Researcher: The target is an M15 family metallopeptidase from Chitinophaga solisilvae, possibly a single domain of it. The site is mostly loops, with some helix, and the binder is a nanobody.

Target sequence: MPDSHLSRLIPEFRIKASVLLMRCSQRGVVMRPTEGLRDPLIQAAYWKRSRNADEITAEITGLRSAGAPFLAECLEQVNPQEGPHATNAIPGLSWHQWGEALDCVWMAGSRPIWDATVLINNVNGYQIYGEEAKRLGLDCGLYWSGFTDAMHVQLRNISSPATIYSLQDIDRQMELSFRHQLEHYDGQLL

Starting nanobody: QVKLEESGGGLVQAGGSLRLSCAASGRTRSIFAMGWFRQTPGKERELVAAIRGFGVETHYADSVKGRFTISRDNAKSTVYLQMNSLKPEDTAVYYCAAGLNTGKFDYWGPGTQVTVSS

The two are predicted to dock like this:
């Protein structure tokens, strides 16, 4: 059965991600997908962590003024989430909303290994994951300068959709892709 | 859309100090990380220092640890690089950089020349 985190990736990236996981496995490294496509409502919930009402209201107002009402609506629809600061990316500004990013954790048997500095039998699974991602032309966060993200792989060598698309373009694409899900949102995130 | 503009470069004697500034404008609330890179002719651009998490988390190249300090004015999306105990090998064009979503740096300033005379 296809992993649900892979099935909602765009076709080009889904194929490369599947090959990536297979090649890691052939080298004795099991990587488990933990997140692929991330709904803009889930992104909104992550963005709202540790932010106060004034910050949230200012962002919503700013988005509407900038011609991004669907993104603003995503922020309005979810309750603030408790927890540490998770992201600076508002809905639509993460490649996860575009089906072009995937996070995977390294598995030792049934145990997830979150620490990217761990060696087992002189092997770092994240190093192998990053090497195989690079061979496929994918951008792996292990190799970013200064602040790395060893779990993260993405299709484009660009940090955010906002680098190449206007906020209005992002808003329209997110509405086309997710209006249905927003309309059926019942307060429960997957 | 983020725009970066450096200032504070120039000529300084070895052993001296210089402070670089980088002002970000545009949609700066999306900036996850900012940093300084440097480049000498014929060499690849190298990371000097980076900062994220409202100025709490920093990273330095080994060659500048203890001499350079990166800092951030959280209210203005401005970062600074305090460069002390400068050496001739610190001579380079210094670029400010920003990453919107991650530590991947996609936005770059035009650069500022730092020249350290012996």
């Amino acid at each position: 059965m296809p992993d649900s985190h892979l099935s909602r990736l765009i076709p080009e990236f889904r194929i490369k991600a599947s090959v990536l996981l297979m090649r890691c496995s052939q080298r004795g490294v099991v990587m488990r997908p933990t997140e692929g496509l991330r709904d803009p409502l889930i992104q909104a919930a992550y963005w709202k962590r540790s932010r106060n009402a004034d910050e949230i209201t200012a962002e919503i107002t700013g988005l509407r003024s900038a011609g991004a009402p669907f993104l603003a609506e995503c922020l309005e629809q979810v309750n603030p989430q408790e927890g540490p600061h998770a992201t600076n990316a508002i809905p639509g500004l993460s490649w996860h909303q575009w089906g072009e990013a995937l996070d995977c954790v390294w598995m030792a048997g049934s145990r997830p290994i979150w620490d990217a500095t761990v060696l087992i039998n002189n092997v770092n699974g994240y190093q192998i994951y990053g090497e195989e991602a690079k061979r496929l032309g994918l951008d792996c966060g292990l190799y970013w300068s200064g602040f790395t993200d060893a779990m993260h792989v993405q299709l484009r060598n660009i940090s955010s959709p906002a680098t190449i698309y206007s906020l209005q373009d992002i808003d329209r694409q997110m509405e086309l892709s997710f209006r249905h899900q927003l309309e059926h949102y019942d307060g429960q995130l997957l | 859309q983020v725009k970066l503009e450096e200032s504070g470069g120039g000529l300084v004697q070895a052993g001296g100090s210089l402070r670089l500034s980088c002002a970000a404008s545009g949609r700066t609330r999306s900036i996850f990380a900012m940093g300084w890179f440097r480049q000498t002719p014929g060499k690849e651009r190298e990371l000097v220092a980076a900062i994220r998490g409202f100025g709490v988390e920093t990273h330095y190249a080994d060659s500048v640890k203890g001499r350079f300090t990166i800092s951030r004015d959280n209210a203005k999306s401005t970062v600074y690089l305090q460069m002390n105990s400068l050496k001739p090998e610190d001579t380079a064009v210094y670029y400010c950089a920003a990453g919107l979503n991650t530590g991947k740096f996609d936005y770059w300033g035009p650069g500022t020349q730092v020249t350290v005379s012996s």

What holds them together?

Modeller: All structures and changes in binding here are computed, not measured. Numbering is sequential along each chain, not by an antibody scheme. The nanobody's CDR3 lies along target W144 and N157 to T163, while CDR2 and nearby framework residues cover target S145 to F147. CDR1 reaches target E59 and N88. Each mutant is built on and compared with the reference, the best design so far.

Researcher: What do S30L in CDR1 and T102G and K104P in CDR3 do?

Modeller: This mutant ranks higher and becomes the reference. L30 packs against target L93, a hydrophobic partner that serine only grazed. G102 gives up most contact with target W144. P104 loses lysine's salt bridge to target D139 and hydrogen bond to N157, but still rests on W144 and N157 to S159. Binder R27 trades its salt bridge with target E59 for a hydrogen bond to the A162 backbone. Better packing or a stiffer CDR3 may help, but no single replacement can be credited.

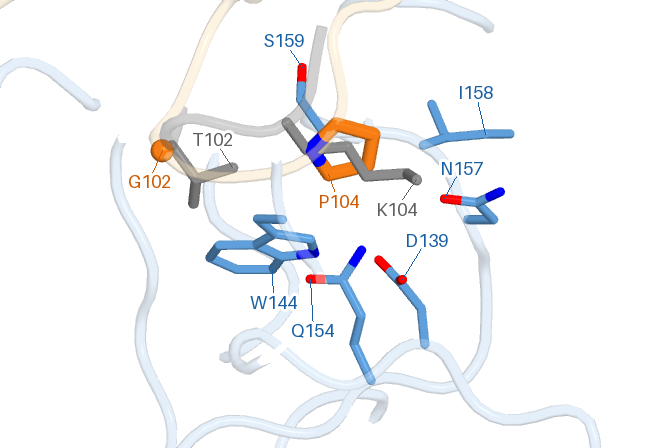
K104P and T102G near target D139, W144 and S159, with old side chains gray, new ones orange and target residues blue. Throughout, dashed lines are the polar contacts of just the one model drawn; only those that persist from model to model count as bonds in the text.

Researcher: And I51F in CDR2 with Y107K in CDR3?

Modeller: The mutant is far less likely to bind, by the model, and has no reliable pose. I51 hardly met target F147, whereas Y107 lay against target T163. Lysine may replace that ring poorly, or phenylalanine may crowd the nanobody itself.

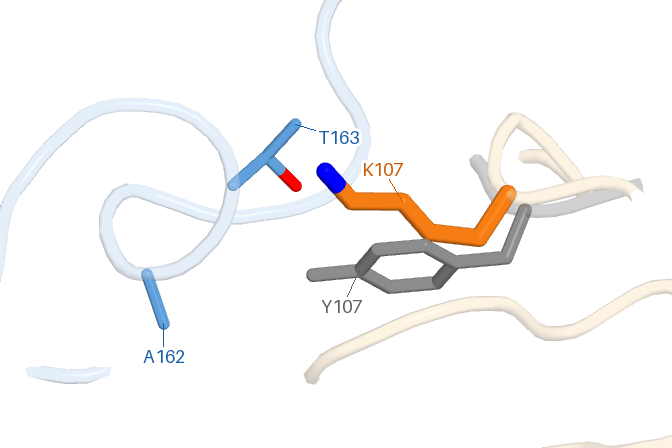
Y107K beside target A162 and T163.

Researcher: What about F54R and E57D, both in CDR2?

Modeller: The pair is expected to enhance affinity and joins the reference. F54 lay on target N88; R54 instead forms a salt bridge with target E55, despite the like charge of target R51 nearby. D57 keeps glutamate's contact with target F147. The new charge pair is a plausible cause, though it is not isolated.

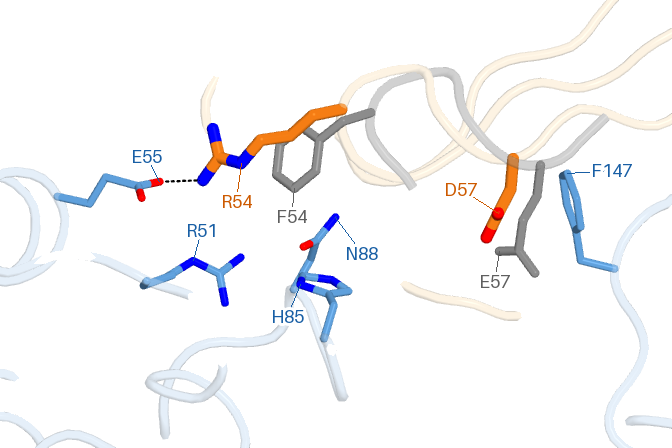
F54R and E57D with target R51, E55, N88 and F147.

Researcher: How do I51R and G53W in CDR2 fare?

Modeller: They rank about level, so the reference stays. Binder R51 only brushes target F147, as isoleucine did, and W53 finds no lasting partner where glycine grazed target N88. Binder F32 and A33 gain contact with F147 while H59 loses it, perhaps an even trade.

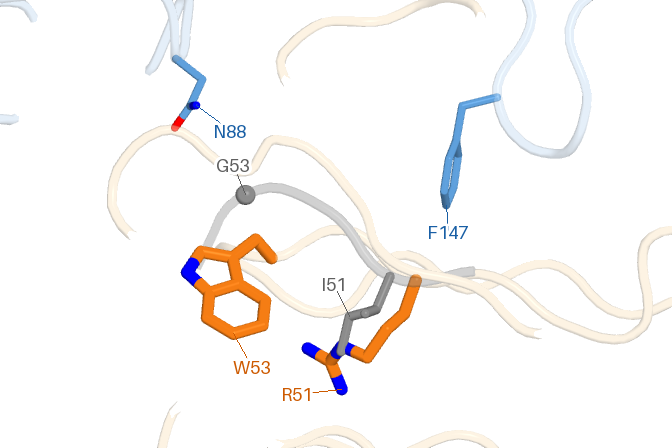
I51R and G53W near target N88 and F147.

Researcher: Suppose we take R29I in CDR1 and R52M in CDR2?

Modeller: That mutant is predicted to bind much more weakly. I29 loses arginine's salt bridge to target E59, while M52 still touches target F147. Each replacement removes a positive charge, and either could be responsible.

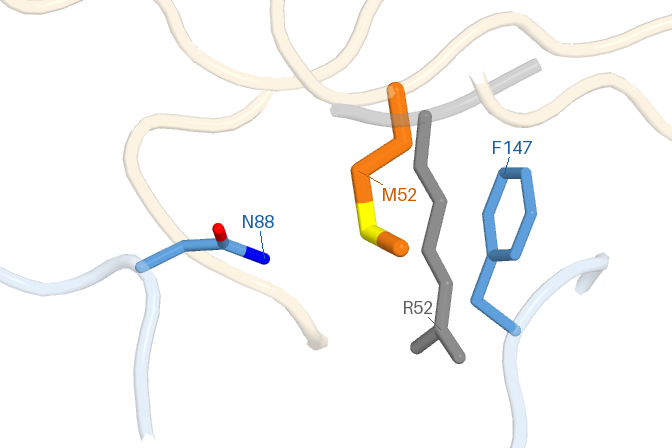
R52M beside target N88 and F147.

Researcher: What happens with G99R and P104L in CDR3?

Modeller: The mutant ranks far lower, with no dependable placement. G99 sat just within reach of target S159, possibly with no room for arginine. Leucine also removes the backbone constraint of P104, which nestled against target W144 and N157 to S159.

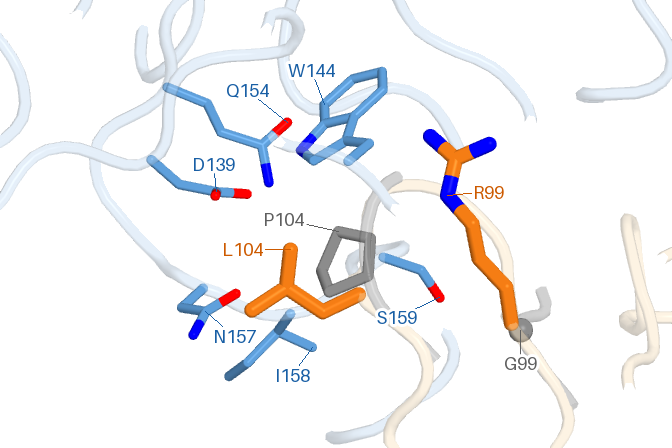
P104L and G99R laid onto the reference pose, near target W144 and N157 to S159.

Researcher: And R27I, D57M and D106I, one in each CDR?

Modeller: Together they are expected to reduce affinity sharply, and the pose is uncertain. In the reference, R27 bonds to the target A162 backbone, D57 touches target F147, and D106 hydrogen-bonds to target S159 and T163. Isoleucine side chains cannot make hydrogen bonds, which may explain the loss.

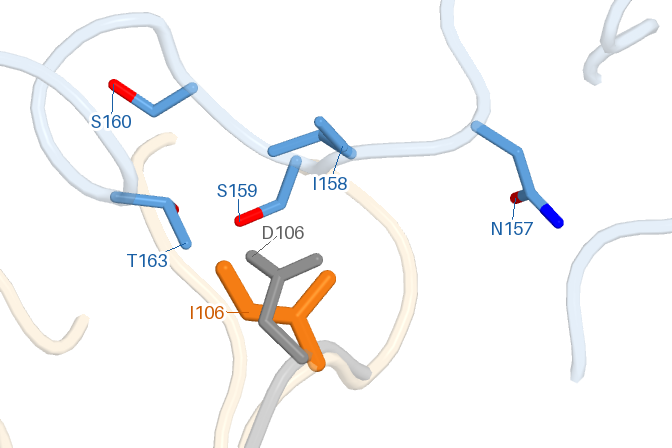
D106I laid onto the reference pose, beside target S159, S160 and T163.

Researcher: What of L30W and F32Y in CDR1, with R52V?

Modeller: By the model, binding is much less likely. Yet W30 keeps target L93, adds I90 and L167, and hydrogen-bonds to E59. Y32 stays on target N88 and V52 on F147. The contacts do not explain the drop, although position 52 again loses its charge.

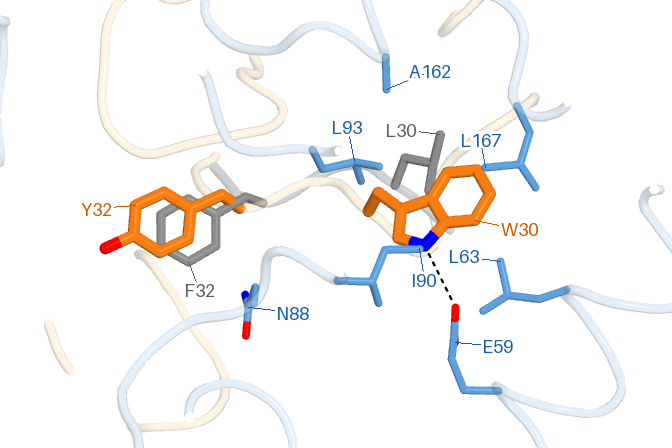
L30W and F32Y among target E59, N88, I90, L93 and L167.

Researcher: How about F32K, A50M in CDR2, and P104N?

Modeller: This combination ranks far lower and yields no trustworthy complex. F32 lay against target N88, A50 against F147, and P104 against W144 and N157 to S159. Losing either ring could loosen the fit, and methionine may be too large for alanine's place.

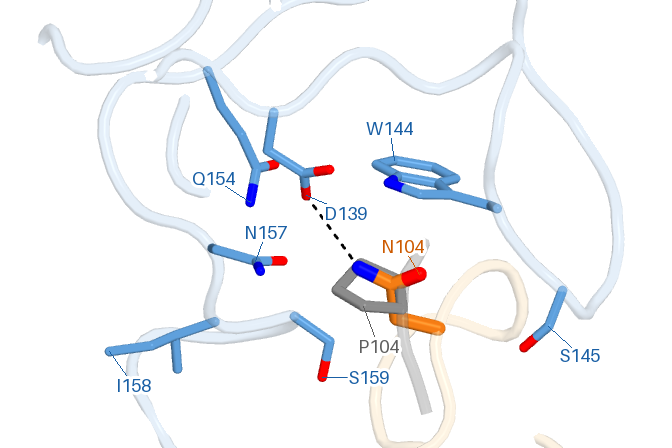
P104N near target D139, W144 and N157 to S159.

Researcher: And G102M with P104Q?

Modeller: Weaker binding is predicted. M102 packs on target W144, which glycine only skimmed, Q104 hydrogen-bonds to target D139, and binder G103 pairs with the backbone of target S145 and F147. However, position 104 leaves target N157 and I158, and binder D106 also leaves I158. That packing may be worth more than the added bonds.

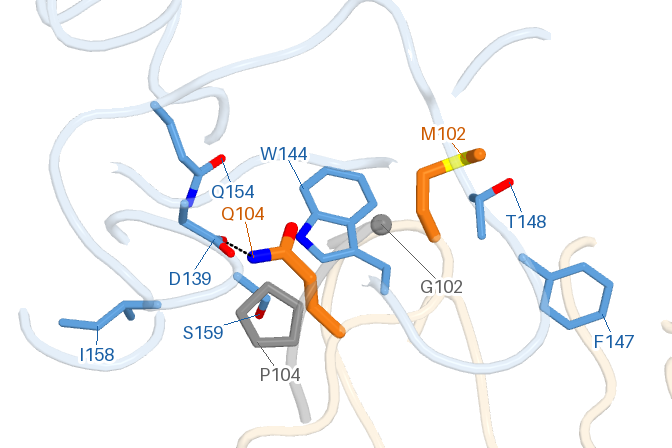
P104Q and G102M with target D139, W144, I158 and S159.

Researcher: What does R27M with R52V give?

Modeller: A large reduction in affinity is expected, and no pose is convincing. The arginines met the target A162 backbone and F147, respectively. Hydrophobic side chains can supply neither the hydrogen bond to the first nor a positive charge near the second's ring.

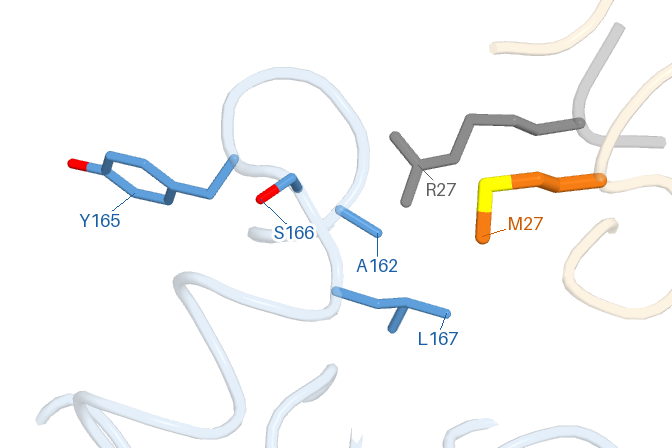
R27M near target A162, Y165, S166 and L167.

Researcher: And L30A with G53K?

Modeller: The mutant ranks far lower. Alanine loses leucine's contact with target L93, and K53 finds no stable partner where glycine grazed target N88. The nanobody shifts, taking D57 off target F147 and Y107 off T163. This is consistent with L30 acting as an anchor, though lysine may contribute.

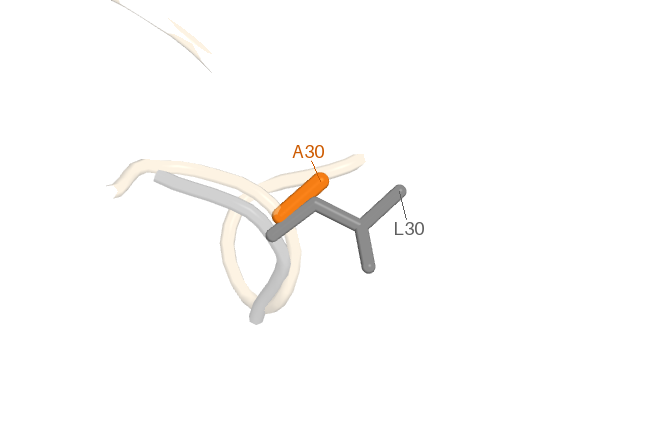
L30A with the old binder laid onto the new pose, and no target residue close enough to draw.

Researcher: What about R27S, R52I and, in CDR3, L100D?

Modeller: The model makes this one far less likely to bind and cannot place it firmly. The arginine contacts with target A162 and F147 are at stake again. L100 also packed against target S160 and A162, a spot that may suit a hydrophobic side chain better than a carboxylate.

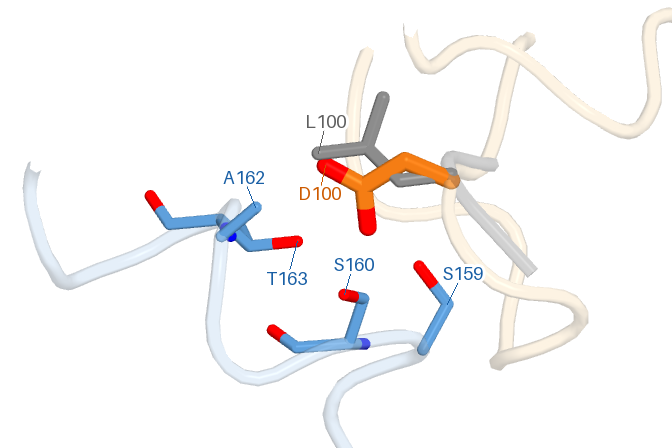
L100D laid onto the reference pose, near target S159, S160 and A162.

Researcher: How do R52K and G99A compare?

Modeller: This mutant is predicted to bind more tightly and becomes the reference. K52 keeps both the positive charge and the contact with target F147, while A99, like glycine, only skims target S159. Binder F32 and A33 now also meet F147. A snugger fit around that ring, or a steadier CDR3, could account for the gain.

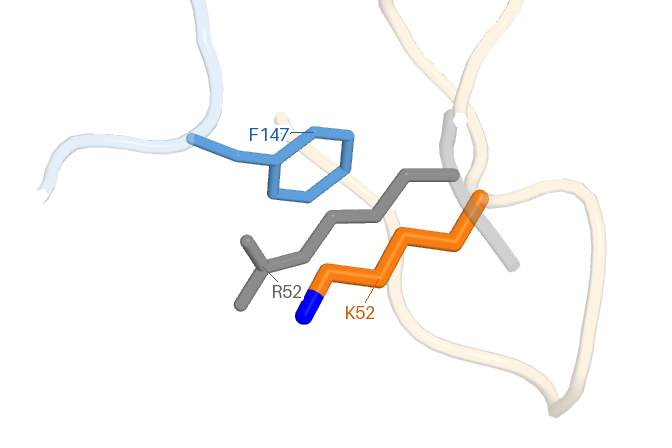
R52K beside target F147.

Researcher: And K52L with N101Y in CDR3?

Modeller: It ranks far lower, without a credible pose. Leucine removes the charge beside target F147. N101 hydrogen-bonded to the target L93 backbone and lay against S159, where tyrosine may be too bulky.

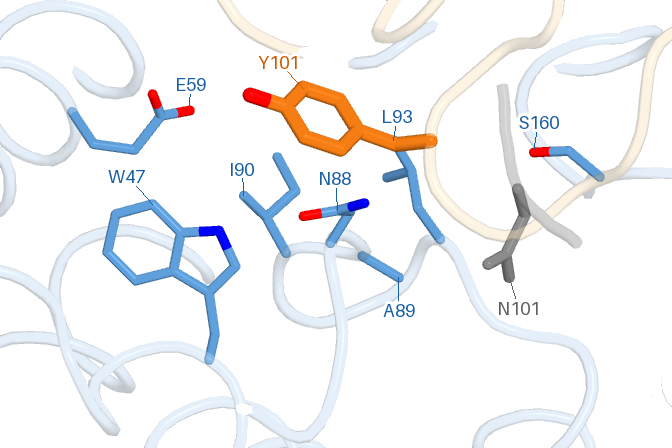
N101Y near target N88, A89, I90, L93 and S160.

Researcher: What comes of R29S and Y107F?

Modeller: Predicted affinity is essentially unchanged, and the reference stands. S29 gives up the salt bridge to target E59, and F107 packs on target T163 as tyrosine did. Both that bridge and the hydroxyl look dispensable. This points toward R52M in the earlier R29I mutant, although isoleucine could carry its own cost.

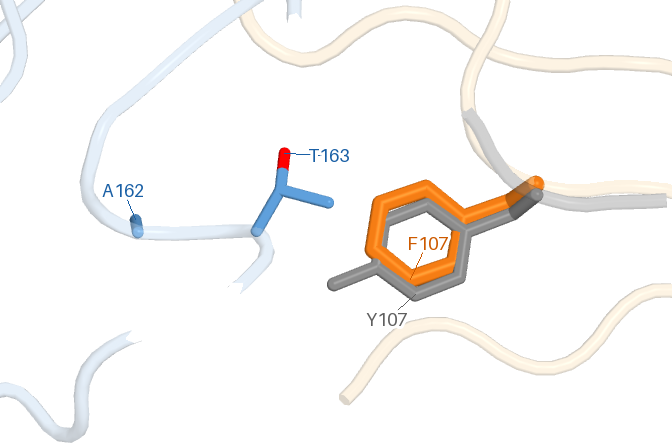
Y107F beside target A162 and T163.

Researcher: And R27V with F32S?

Modeller: Much weaker binding is predicted, and the placement is unreliable. Valine cannot reproduce arginine's bond to the target A162 backbone, and serine lacks the ring that touched target N88 and F147. Either loss might unsettle CDR1.

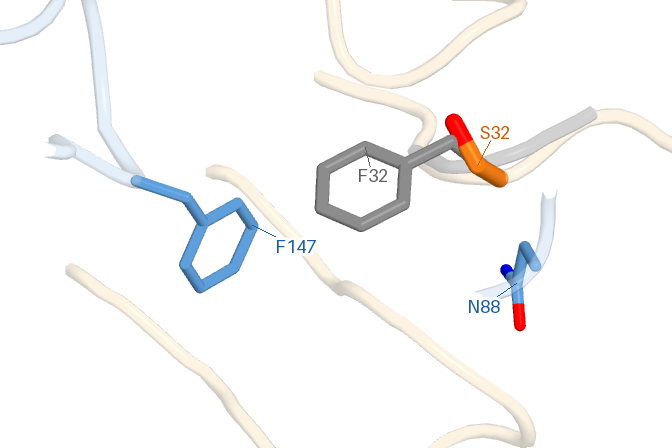
F32S laid onto the reference pose, near target N88 and F147.

Researcher: What about A33Q in CDR1 and G103P in CDR3?

Modeller: They are expected to reduce affinity. Q33 stays on target F147, and P103 packs against target W144, which glycine scarcely reached. But binder F32 moves from F147 toward target A86 and T87, H59 loses its bond to the target G146 backbone, and F105 leaves target S145. The larger residues seem to disturb their neighbours' fit.

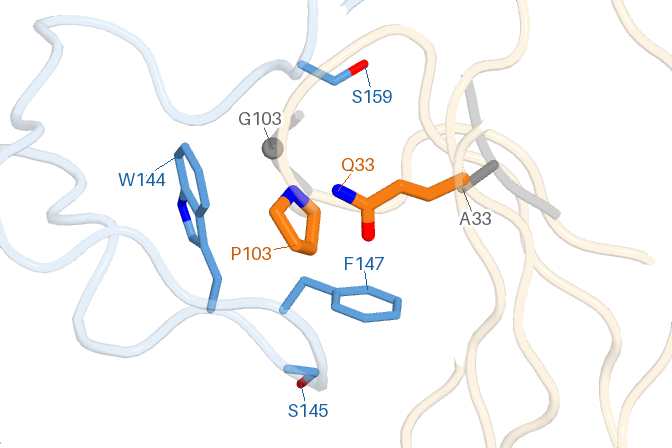
G103P and A33Q with target W144, S145, F147 and S159.

Researcher: Which design is best overall?

Modeller: The one carrying S30L, R52K, F54R, E57D, G99A, T102G and K104P. It ranks far higher than the start, and its predicted interface is confident.

Final nanobody: QVKLEESGGGLVQAGGSLRLSCAASGRTRLIFAMGWFRQTPGKERELVAAIKGRGVDTHYADSVKGRFTISRDNAKSTVYLQMNSLKPEDTAVYYCAAALNGGPFDYWGPGTQVTVSS

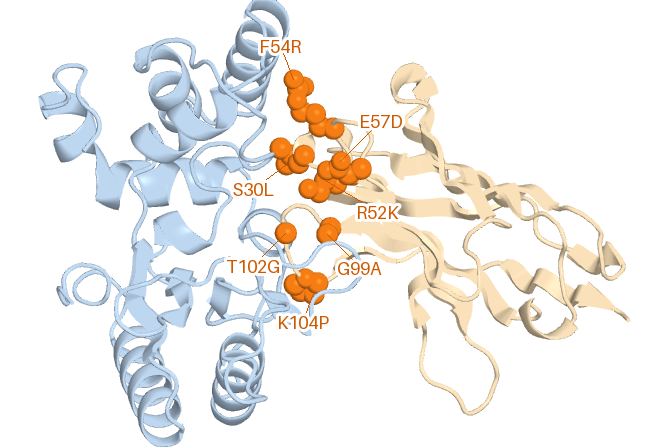
The final complex, with the target pale blue, the binder pale orange and side chains that differ from the start as orange spheres.

Researcher: So what does this target want from a binder?

Modeller: The predictions favor enclosing target F147 with the binder's aromatic F32 and H59, small A33 and A50, and a positive residue at 52, while F37, L47 and F105 cover target S145. Along target N157 to T163, they favor hydrophobic L100, compact P104, hydrogen-bonding D106 and an aromatic ring at 107, with small residues at 99, 102 and 103. Around these, L30 packs on target L93, N101 and R27 bond to the target backbone at L93 and A162, and R54 pairs with target E55.

They disfavor hydrophobic residues at binder position 52, replacing R27 or P104, and crowding CDR3. Since the replacements always come in groups, these preferences are inferences. Extra contacts alone do not ensure a higher rank, and the salt bridges to target D139 and E59 appear optional.